The starting design is a 125-residue nanobody (VHH) modelled against an acyltransferase from the Enterobacter cloacae complex. All structures and binding outcomes here are computational estimates, and none has been measured.

Target sequence: MLIKAFHKFGQILNTTIYKVLFKRLYVNPIKSHFFGVLTIEKEGEVVIEDLFRARRGMCINCKGGKIKIGKSVFFNNNVSINCQQSVSIGDNVLIGESVKIYDHDHDYRKGNIEKRDSFICSPVNIGHNVWIGSNVLILRGVTIGDNCIISAGSIVTKSIPSNNILIQKHISEYKEIKIL

Starting nanobody: DVQLVESGGGSVQAGGSLRLSCAASGKTSDIFLVGWFRQAPGKEREGVAAGYVGFGNTYYADSVKGRFTVSLDNAENTVYLQMNSLKPEDTALYYCAATADEDALPFFAESYDYWGQGTQVTVSS

The predicted pose of the binder on its target:
């Protein structure tokens, strides 16, 4: 009751502070608010539509490019978005605890030792009405279609057509350690 | 410590409508996902519809998409399944199910901790 009102007010204040700090952050803090960390570097842009909520540990890093978050999106604990080109999330998306989204990789072919900022970027697109389970890793160039469910623990390297459930099964191999 | 009671089943002619209710009681504050399952004679139980409490997300099996609607009334602790344009193939025992597991998969019965006793739906041609 009082604790919930105080917590909501704190989130609105935090979101408003970020809106003042970053001119290319587009959000209505009354309708969409959060705690956590948000950064916008270079010519980056972040758009957050209405009814966005996040639990603790949210981290949005926009190091160039554009992040767009649709209406009624929920981030569970410790969700991060790491964007250099484009990450889009549609409406009615639930993102589970400790999900990580990357639209880029290091460019290993360009000698990353001498040039640590060399990246290969490919847009990540998440459709509408998507459920993403805990500890899912979404990698560059992935498109998740509308009405998809991504089971917890998935490593998403390939696009998923609309109206599908991704269930990744893991195979374990055991080898005895030989002691001389 | 969560009890689910379905009601609203019955007999209807093809093309008709029914609304199923699932009243929840007990320790319901942690319930995260509610779902409807059905089992036709001689068939395995299948997921029909599901909804996440407090988030508005709903999911439907292809066989019922566009005809069935799940809704939640948190004030009444009740889940509804509105079934329109009913077909004889919809004849089954319908179960309400719920879980507090935030990683539960909507159409997988193993993900659900609490189950109702079921309500019969019969659609005649």
């Amino acid at each position: 009751m009082l604790i919930k009102a105080f917590h909501k007010f704190g989130q609105i204040l935090n979101t408003t502070i970020y809106k003042v700090l970053f001119k290319r952050l587009y959000v209505n803090p009354i309708k969409s608010h959060f705690f956590g960390v948000l950064t916008i570097e270079k010519e980056g842009e972040v758009v957050i539509e209405d009814l966005f909520r996040a639990r603790r540990g949210m981290c949005i890093n926009c190091k160039g490019g554009k992040i767009k978050i649709g209406k009624s999106v929920f981030f569970n604990n410790n969700v991060s978005i790491n964007c250099q080109q484009s990450v889009s999330i549609g409406d009615n998306v639930l993102i589970g605890e400790s999900v990580k989204i990357y639209d880029h990789d290091h460019d290993y072919r360009k000698g990353n030792i001498e040039k640590r900022d060399s990246f290969i970027c490919s847009p990540v697109n998440i459709g509408h009405n998507v459920w993403i389970g805990s500890n899912v890793l979404i990698l560059r160039g992935v498109t998740i279609g509308d009405n998809c469910i991504i089971s917890a623990g998935s490593i998403v390297t390939k696009s998923i057509p609309s109206n599908n459930i991704l269930i990744q099964k893991h195979i374990s191999e055991y080898k005895e350690i030989k002691i001389l | 410590d969560v009890q689910l009671v379905e009601s609203g089943g019955g007999s209807v002619q093809a093309g008709g409508s029914l609304r199923l209710s699932c009243a929840a009681s007990g320790k319901t504050s942690d319930i995260f996902l509610v779902g409807w399952f059905r089992q036709a004679p001689g068939k395995e139980r299948e997921g029909v519809a599901a909804g996440y409490v407090g988030f508005g997300n709903t999911y439907y099996a292809d066989s019922v998409k566009g005809r069935f609607t799940v809704s939640l009334d948190n004030a009444e602790n009740t889940v509804y399944l509105q079934m329109n344009s009913l077909k004889p193939e919809d004849t089954a025992l319908y179960y309400c199910a719920a879980t507090a597991d935030e990683d539960a998969l909507p159409f997988f019965a193993e993900s659900y901790d609490y189950w109702g006793q079921g309500t019969q739906v019969t659609v005649s041609s």

Numbering runs sequentially along each chain, without an antibody scheme. In the binder's CDR2, Tyr52 and Phe55 cover a hydrophobic patch on the target's strands, formed by Phe74, Leu94 and Trp131, while binder Asn57, Thr58 and Tyr59 hydrogen-bond to target Asn129. In CDR3, Glu102 and Asp103 make polar contacts with target loops, and Leu105, Pro106 and Phe108 rest against target Ser151, Ile149 and Ile167, respectively.

Each candidate is made from and compared with the baseline, the best design so far. Its mutations carry forward only if it becomes the new baseline.

## Candidate 1

Y52V, T58S and Y59D in CDR2, with D103G in CDR3, give a large predicted loss. They remove two tyrosine rings that lie against target Leu94, Trp131 and Ile149, along with the side chain that hydrogen-bonds to target Ser134. No reliable pose emerges, and the four effects cannot be separated.

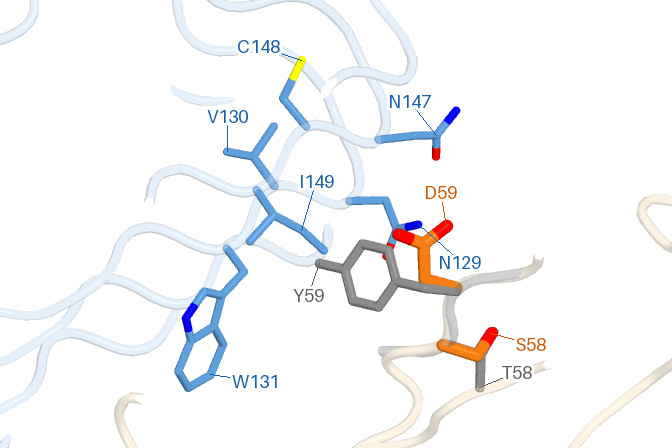
Y59D and T58S are overlaid on the baseline pose near target Asn129, Trp131 and Ile149, with old side chains gray, new ones orange and target residues blue. The close-ups each come from a single predicted structure, whose polar contacts are dashed; the text follows the consensus of the predictions, so the two can differ.

## Candidate 2

With Y52W, F55M, E102Q and P106E, the modelled interaction gets much weaker. Both residues covering the hydrophobic patch change shape, Gln102 lacks the charge for the salt bridge to target Arg55, and a carboxylate replaces the proline beside target Ile149. Any of these could contribute.

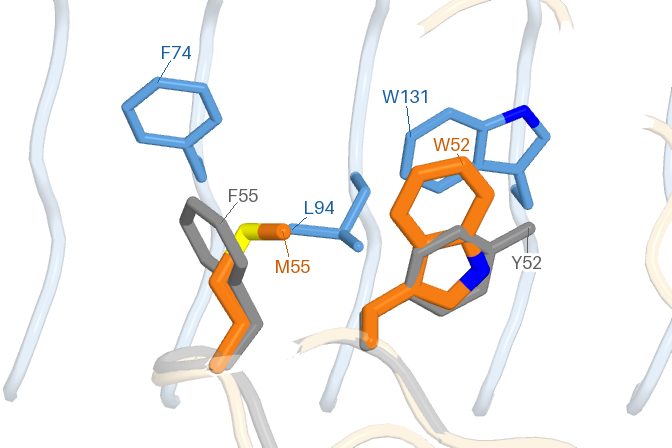
F55M and Y52W are placed on the baseline pose beside target Phe74, Leu94 and Trp131.

## Candidate 3

F32S, in CDR1, is predicted to be very harmful. Binder Phe32 has no consistent target contact in the baseline, so contacts do not explain this. The ring may help support the binding loops.

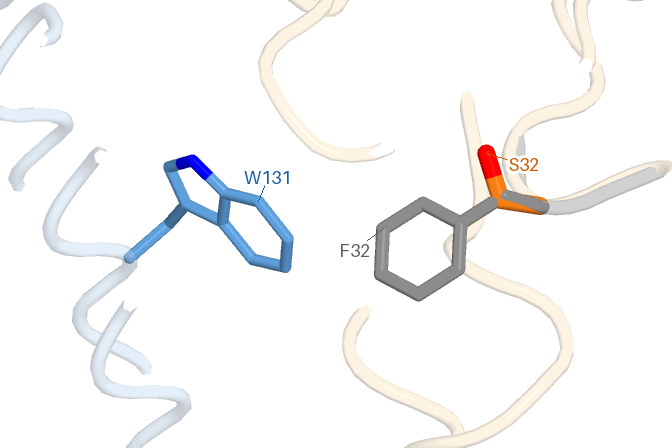
F32S is overlaid on the baseline pose near target Trp131.

## Candidate 4

Y59R, in CDR2, is expected to reduce affinity. The tyrosine hydrogen-bonds to the backbone of target Asn129 and lies against that residue and Ile149. Arginine can also donate hydrogen bonds, but its flexible, charged chain probably replaces the flat ring poorly.

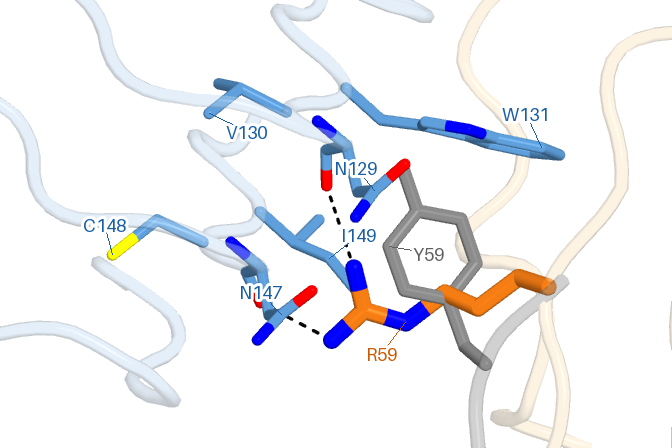
Y59R is shown with target Asn129, Trp131, Asn147 and Ile149.

## Candidate 5

A large predicted loss follows P106T in CDR3. Proline offers a nonpolar ring to target Ile149 and restricts the loop's backbone. Threonine is more polar and less constrained, so it may disturb both packing and loop shape.

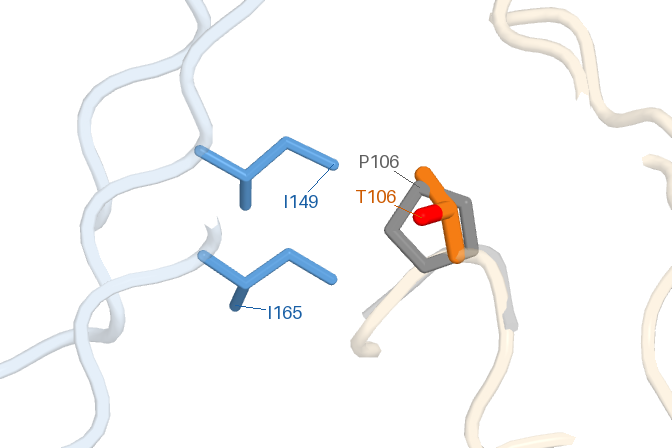
P106T is set on the baseline pose beside target Ile149 and Ile165.

## Candidate 6

Together, Y52V, G54R, L105I and F108V weaken the modelled interaction. The side chains facing target Leu94, Trp131 and Ile167 shrink, the one against target Ser151 changes its branching, and arginine replaces a CDR2 glycine with no stable contact. The new pose is uncertain, and no single cause can be identified.

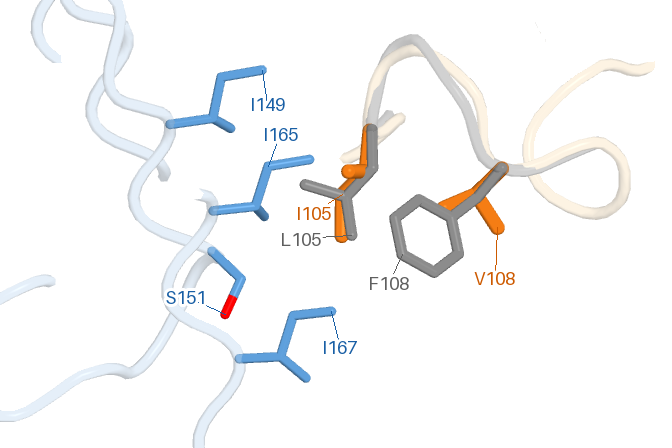
L105I and F108V are overlaid on the baseline pose near target Ile149, Ser151, Ile165 and Ile167.

## Candidate 7

D103Y, in CDR3, is expected to reduce affinity sharply. The aspartate hydrogen-bonds to both the backbone and side chain of target Ser134 and fits against Ala152. A bulky aromatic ring is unlikely to reproduce that close polar arrangement.

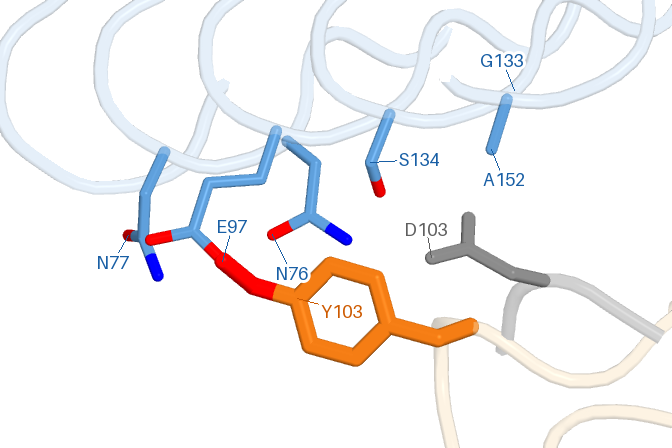
D103Y appears among target Asn76, Glu97, Ser134 and Ala152.

## Candidate 8

Y52K, in CDR2, makes the modelled interaction far weaker. The tyrosine lies on target Leu94 and Trp131, a nonpolar surface that probably offers little compensation for burying a lysine's charge.

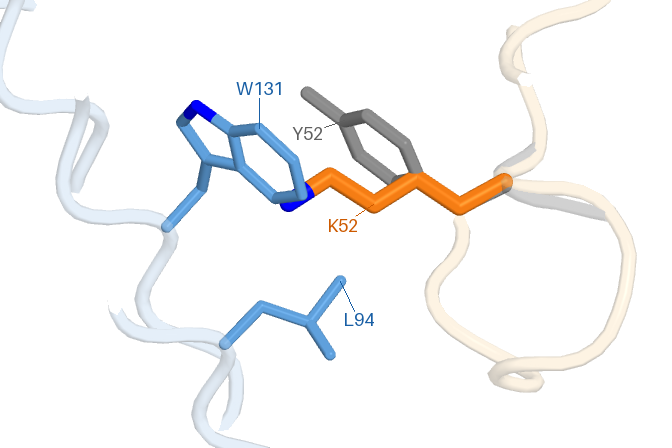
Y52K is placed on the baseline pose against target Leu94 and Trp131.

## Candidate 9

F32Y brings a large predicted loss. It adds only a hydroxyl to a CDR1 ring without a persistent target contact, so again the contacts give no explanation. Taken with F32S, it suggests that this position tolerates polar groups poorly.

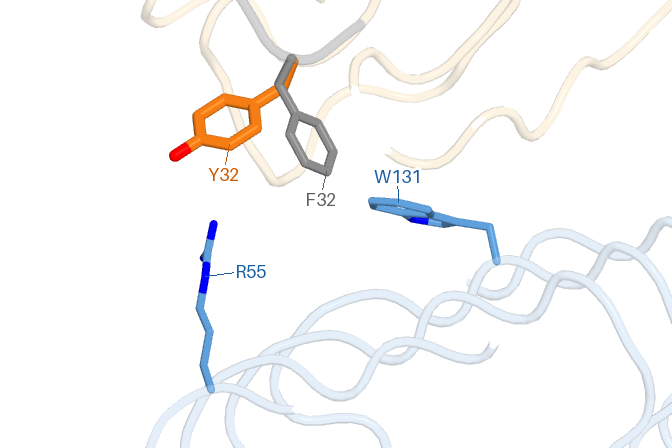
F32Y is overlaid on the baseline pose near target Arg55 and Trp131.

## Candidate 10

Y52R is predicted to be strongly harmful. Like lysine, arginine puts a long, charged side chain where tyrosine meets target Leu94 and Trp131. The matching outcomes support the inference that positive charge is unwelcome on this patch.

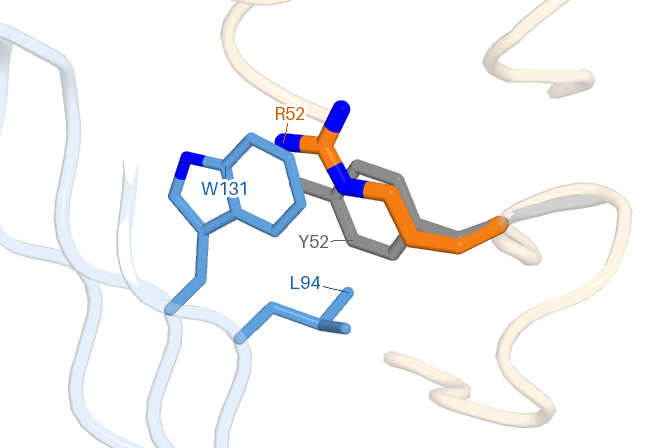
Y52R is set on the baseline pose beside target Leu94 and Trp131.

## Candidate 11

F108V alone gives a predicted loss. This CDR3 phenylalanine touches target Ile167, and valine may fall short of it or alter the loop through its branching near the backbone. Without a dependable pose, neither reading is established.

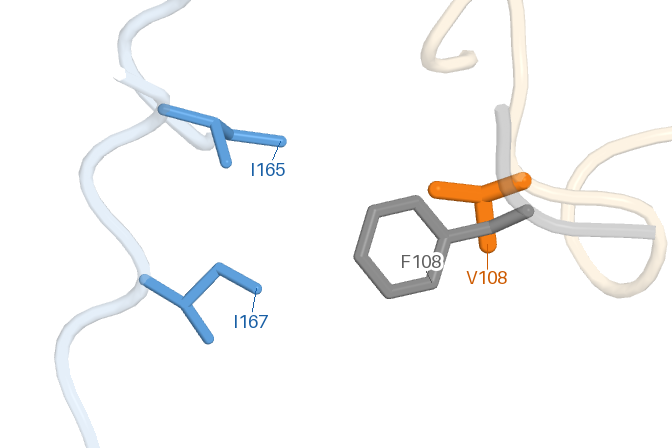
F108V is shown with target Ile165 and Ile167.

## Candidate 12

The modelled interaction gets much weaker with D103V. Valine is close to aspartate in size, but its side chain cannot hydrogen-bond to target Ser134. Alongside D103Y, this points to lost polar contacts as a shared cause.

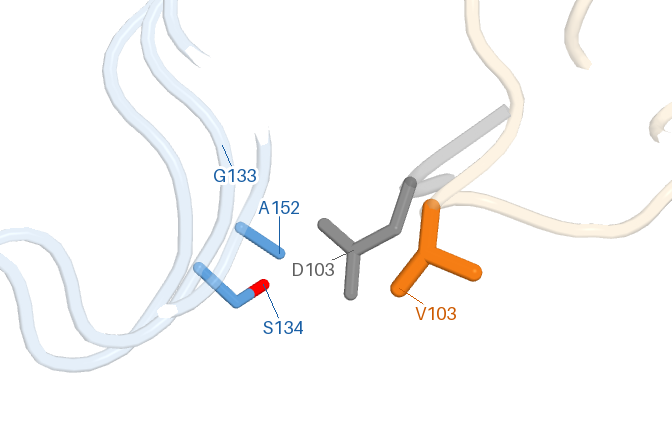
D103V is overlaid on the baseline pose by target Gly133, Ser134 and Ala152.

## Candidate 13

Y52I is expected to enhance affinity and enters the baseline. Isoleucine keeps the contacts with target Leu94 and Trp131. Binder Leu33 and Tyr59 now also reach that tryptophan, and binder Leu105 meets target Ile167. A compact hydrophobic side chain may let neighbouring residues settle closer, without the charge of lysine or arginine.

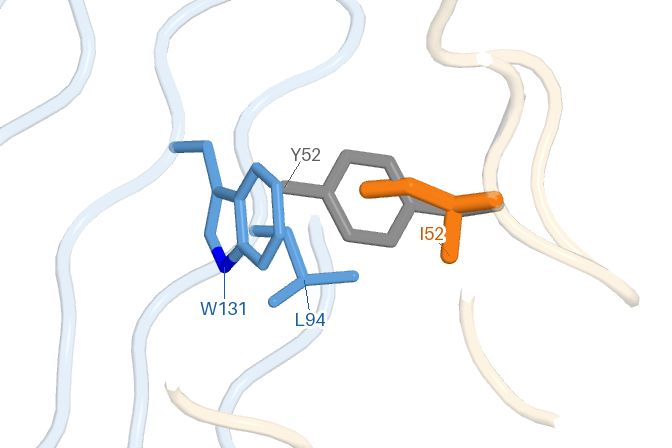
Y52I is shown against target Leu94 and Trp131.

## Candidate 14

E102M, D103N, L105I and F108R, all in CDR3, yield a predicted gain, and all four carry forward. Asn103 retains both hydrogen bonds to target Ser134 and the contact with Ala152, suggesting that this site needs suitable polar geometry more than charge. Ile105 stays on target Ile167 but leaves Ser151.

Met102 gives up the salt bridge to target Arg55 and the hydrogen bond to Asn76, only grazing Asn76 and Trp131, while Arg108 makes no lasting contact. The salt bridge and the Phe108 ring are thus dispensable in this combination. The contacts do not explain the gain, and no single mutation can be credited.

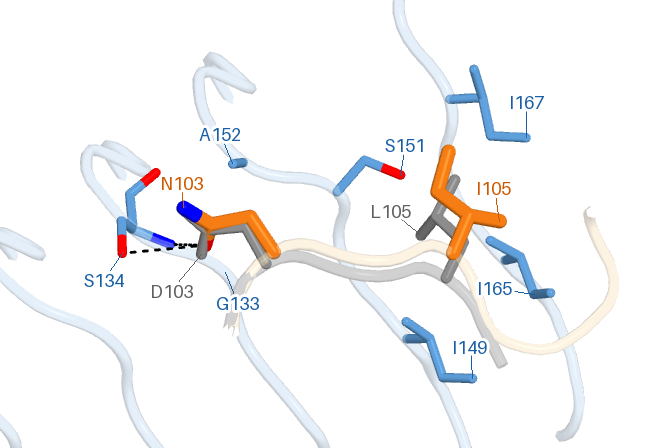
D103N and L105I appear with target Ser134, Ser151, Ala152 and Ile167.

## Candidate 15

Combining L33W, F55S, Y59T and N103Q is predicted to be very harmful. The set adds bulk beside target Trp131, removes the rings covering target Phe74, Leu94 and Ile149, and lengthens the amide that bonds to target Ser134. Each is a plausible cost, but none is isolated.

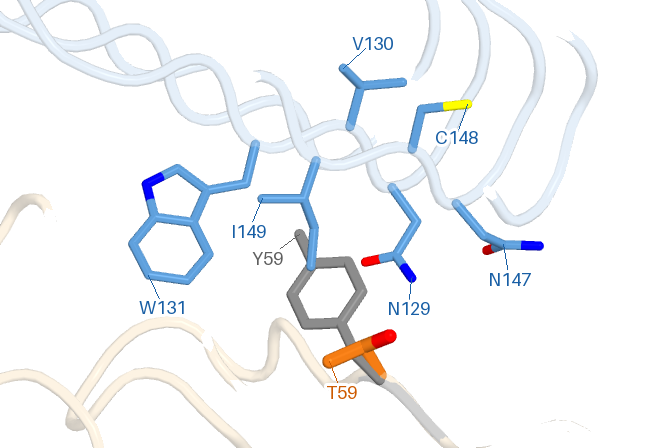
Y59T is placed on the baseline pose near target Asn129, Trp131, Asn147 and Ile149.

## Candidate 16

I52V, F55H, N57F and I105L produce a large predicted loss. Phe57 cannot make asparagine's side-chain hydrogen bonds to target Asn129 and the Asn92 backbone. Val52 and His55 offer the hydrophobic patch less nonpolar surface, and position 105 reverts to leucine beside target Ile167. Disruption of CDR2 seems likely, though the new pose is unresolved.

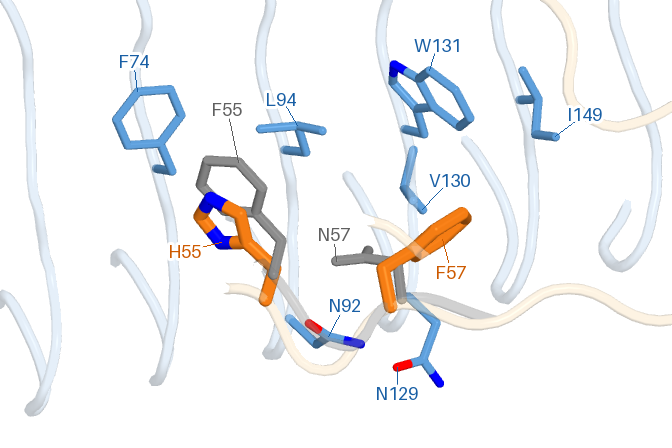
N57F and F55H are shown with target Phe74, Asn92, Leu94 and Asn129.

## Candidate 17

L33V, in CDR1, is predicted to be helpful and joins the baseline. Valine keeps leucine's contact with target Trp131, and binder Asn57 regains a contact with target Leu94 seen in the starting design. The shorter side chain may allow a closer fit around the tryptophan.

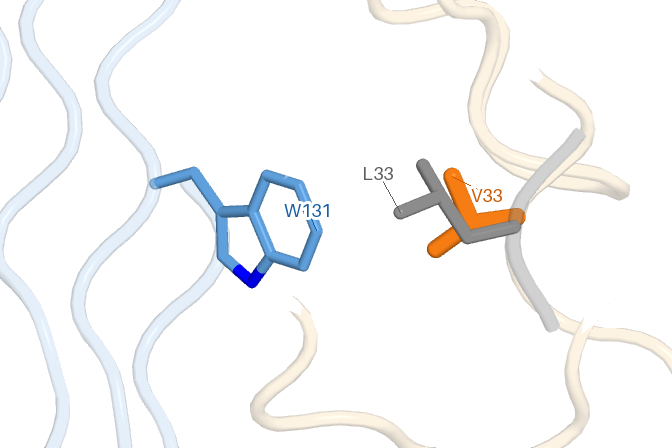
L33V is shown beside target Trp131.

## The resulting design

Candidate 17 is the best overall, carrying L33V, Y52I, E102M, D103N, L105I and F108R. It shows a large predicted gain over the start, with moderate confidence in the modelled interface.

Final nanobody: DVQLVESGGGSVQAGGSLRLSCAASGKTSDIFVVGWFRQAPGKEREGVAAGIVGFGNTYYADSVKGRFTVSLDNAENTVYLQMNSLKPEDTALYYCAATADMNAIPFRAESYDYWGQGTQVTVSS

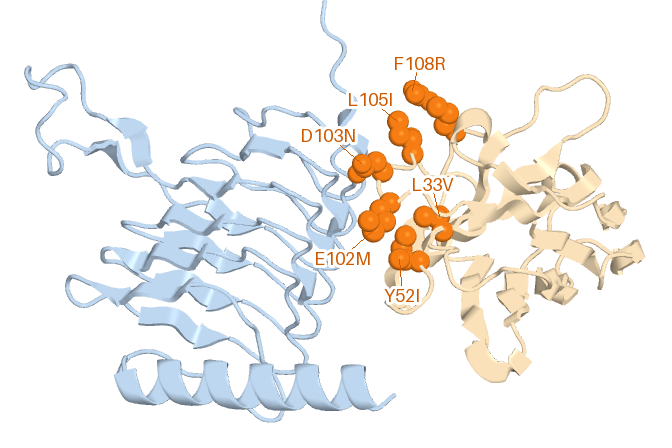
The final complex shows the target in pale blue and the binder in pale orange, with side chains that differ from the start as orange spheres.

The predictions favor a close hydrophobic fit around target Trp131, supplied by binder Phe32, Val33, Ile52, Tyr59 and Pro106. Compact aliphatic side chains suit positions 33 and 52, while phenylalanine, tyrosine and proline are best kept at 32, 59 and 106. Binder Phe55 extends the nonpolar cover to target Phe74 and Leu94, and binder Ile105 and Phe107 meet target Ile167 and Ile165, respectively.

Around this core, they favor hydrogen bonds to the target's loops. Binder Asn57, Thr58 and Tyr59 hold target Asn129, and a short polar side chain at 103, asparagine or aspartate, holds target Ser134. Framework Lys65 also bonds to target Asn163, though its contribution is untested.

The changes to avoid, on these predictions, are positive charge at binder positions 52 and 59, hydroxyl-bearing replacements at 32 and 106, and aromatic or nonpolar side chains at 103. Positions 102 and 108 appear more open to change, although valine at 108 is predicted to be harmful in the starting design.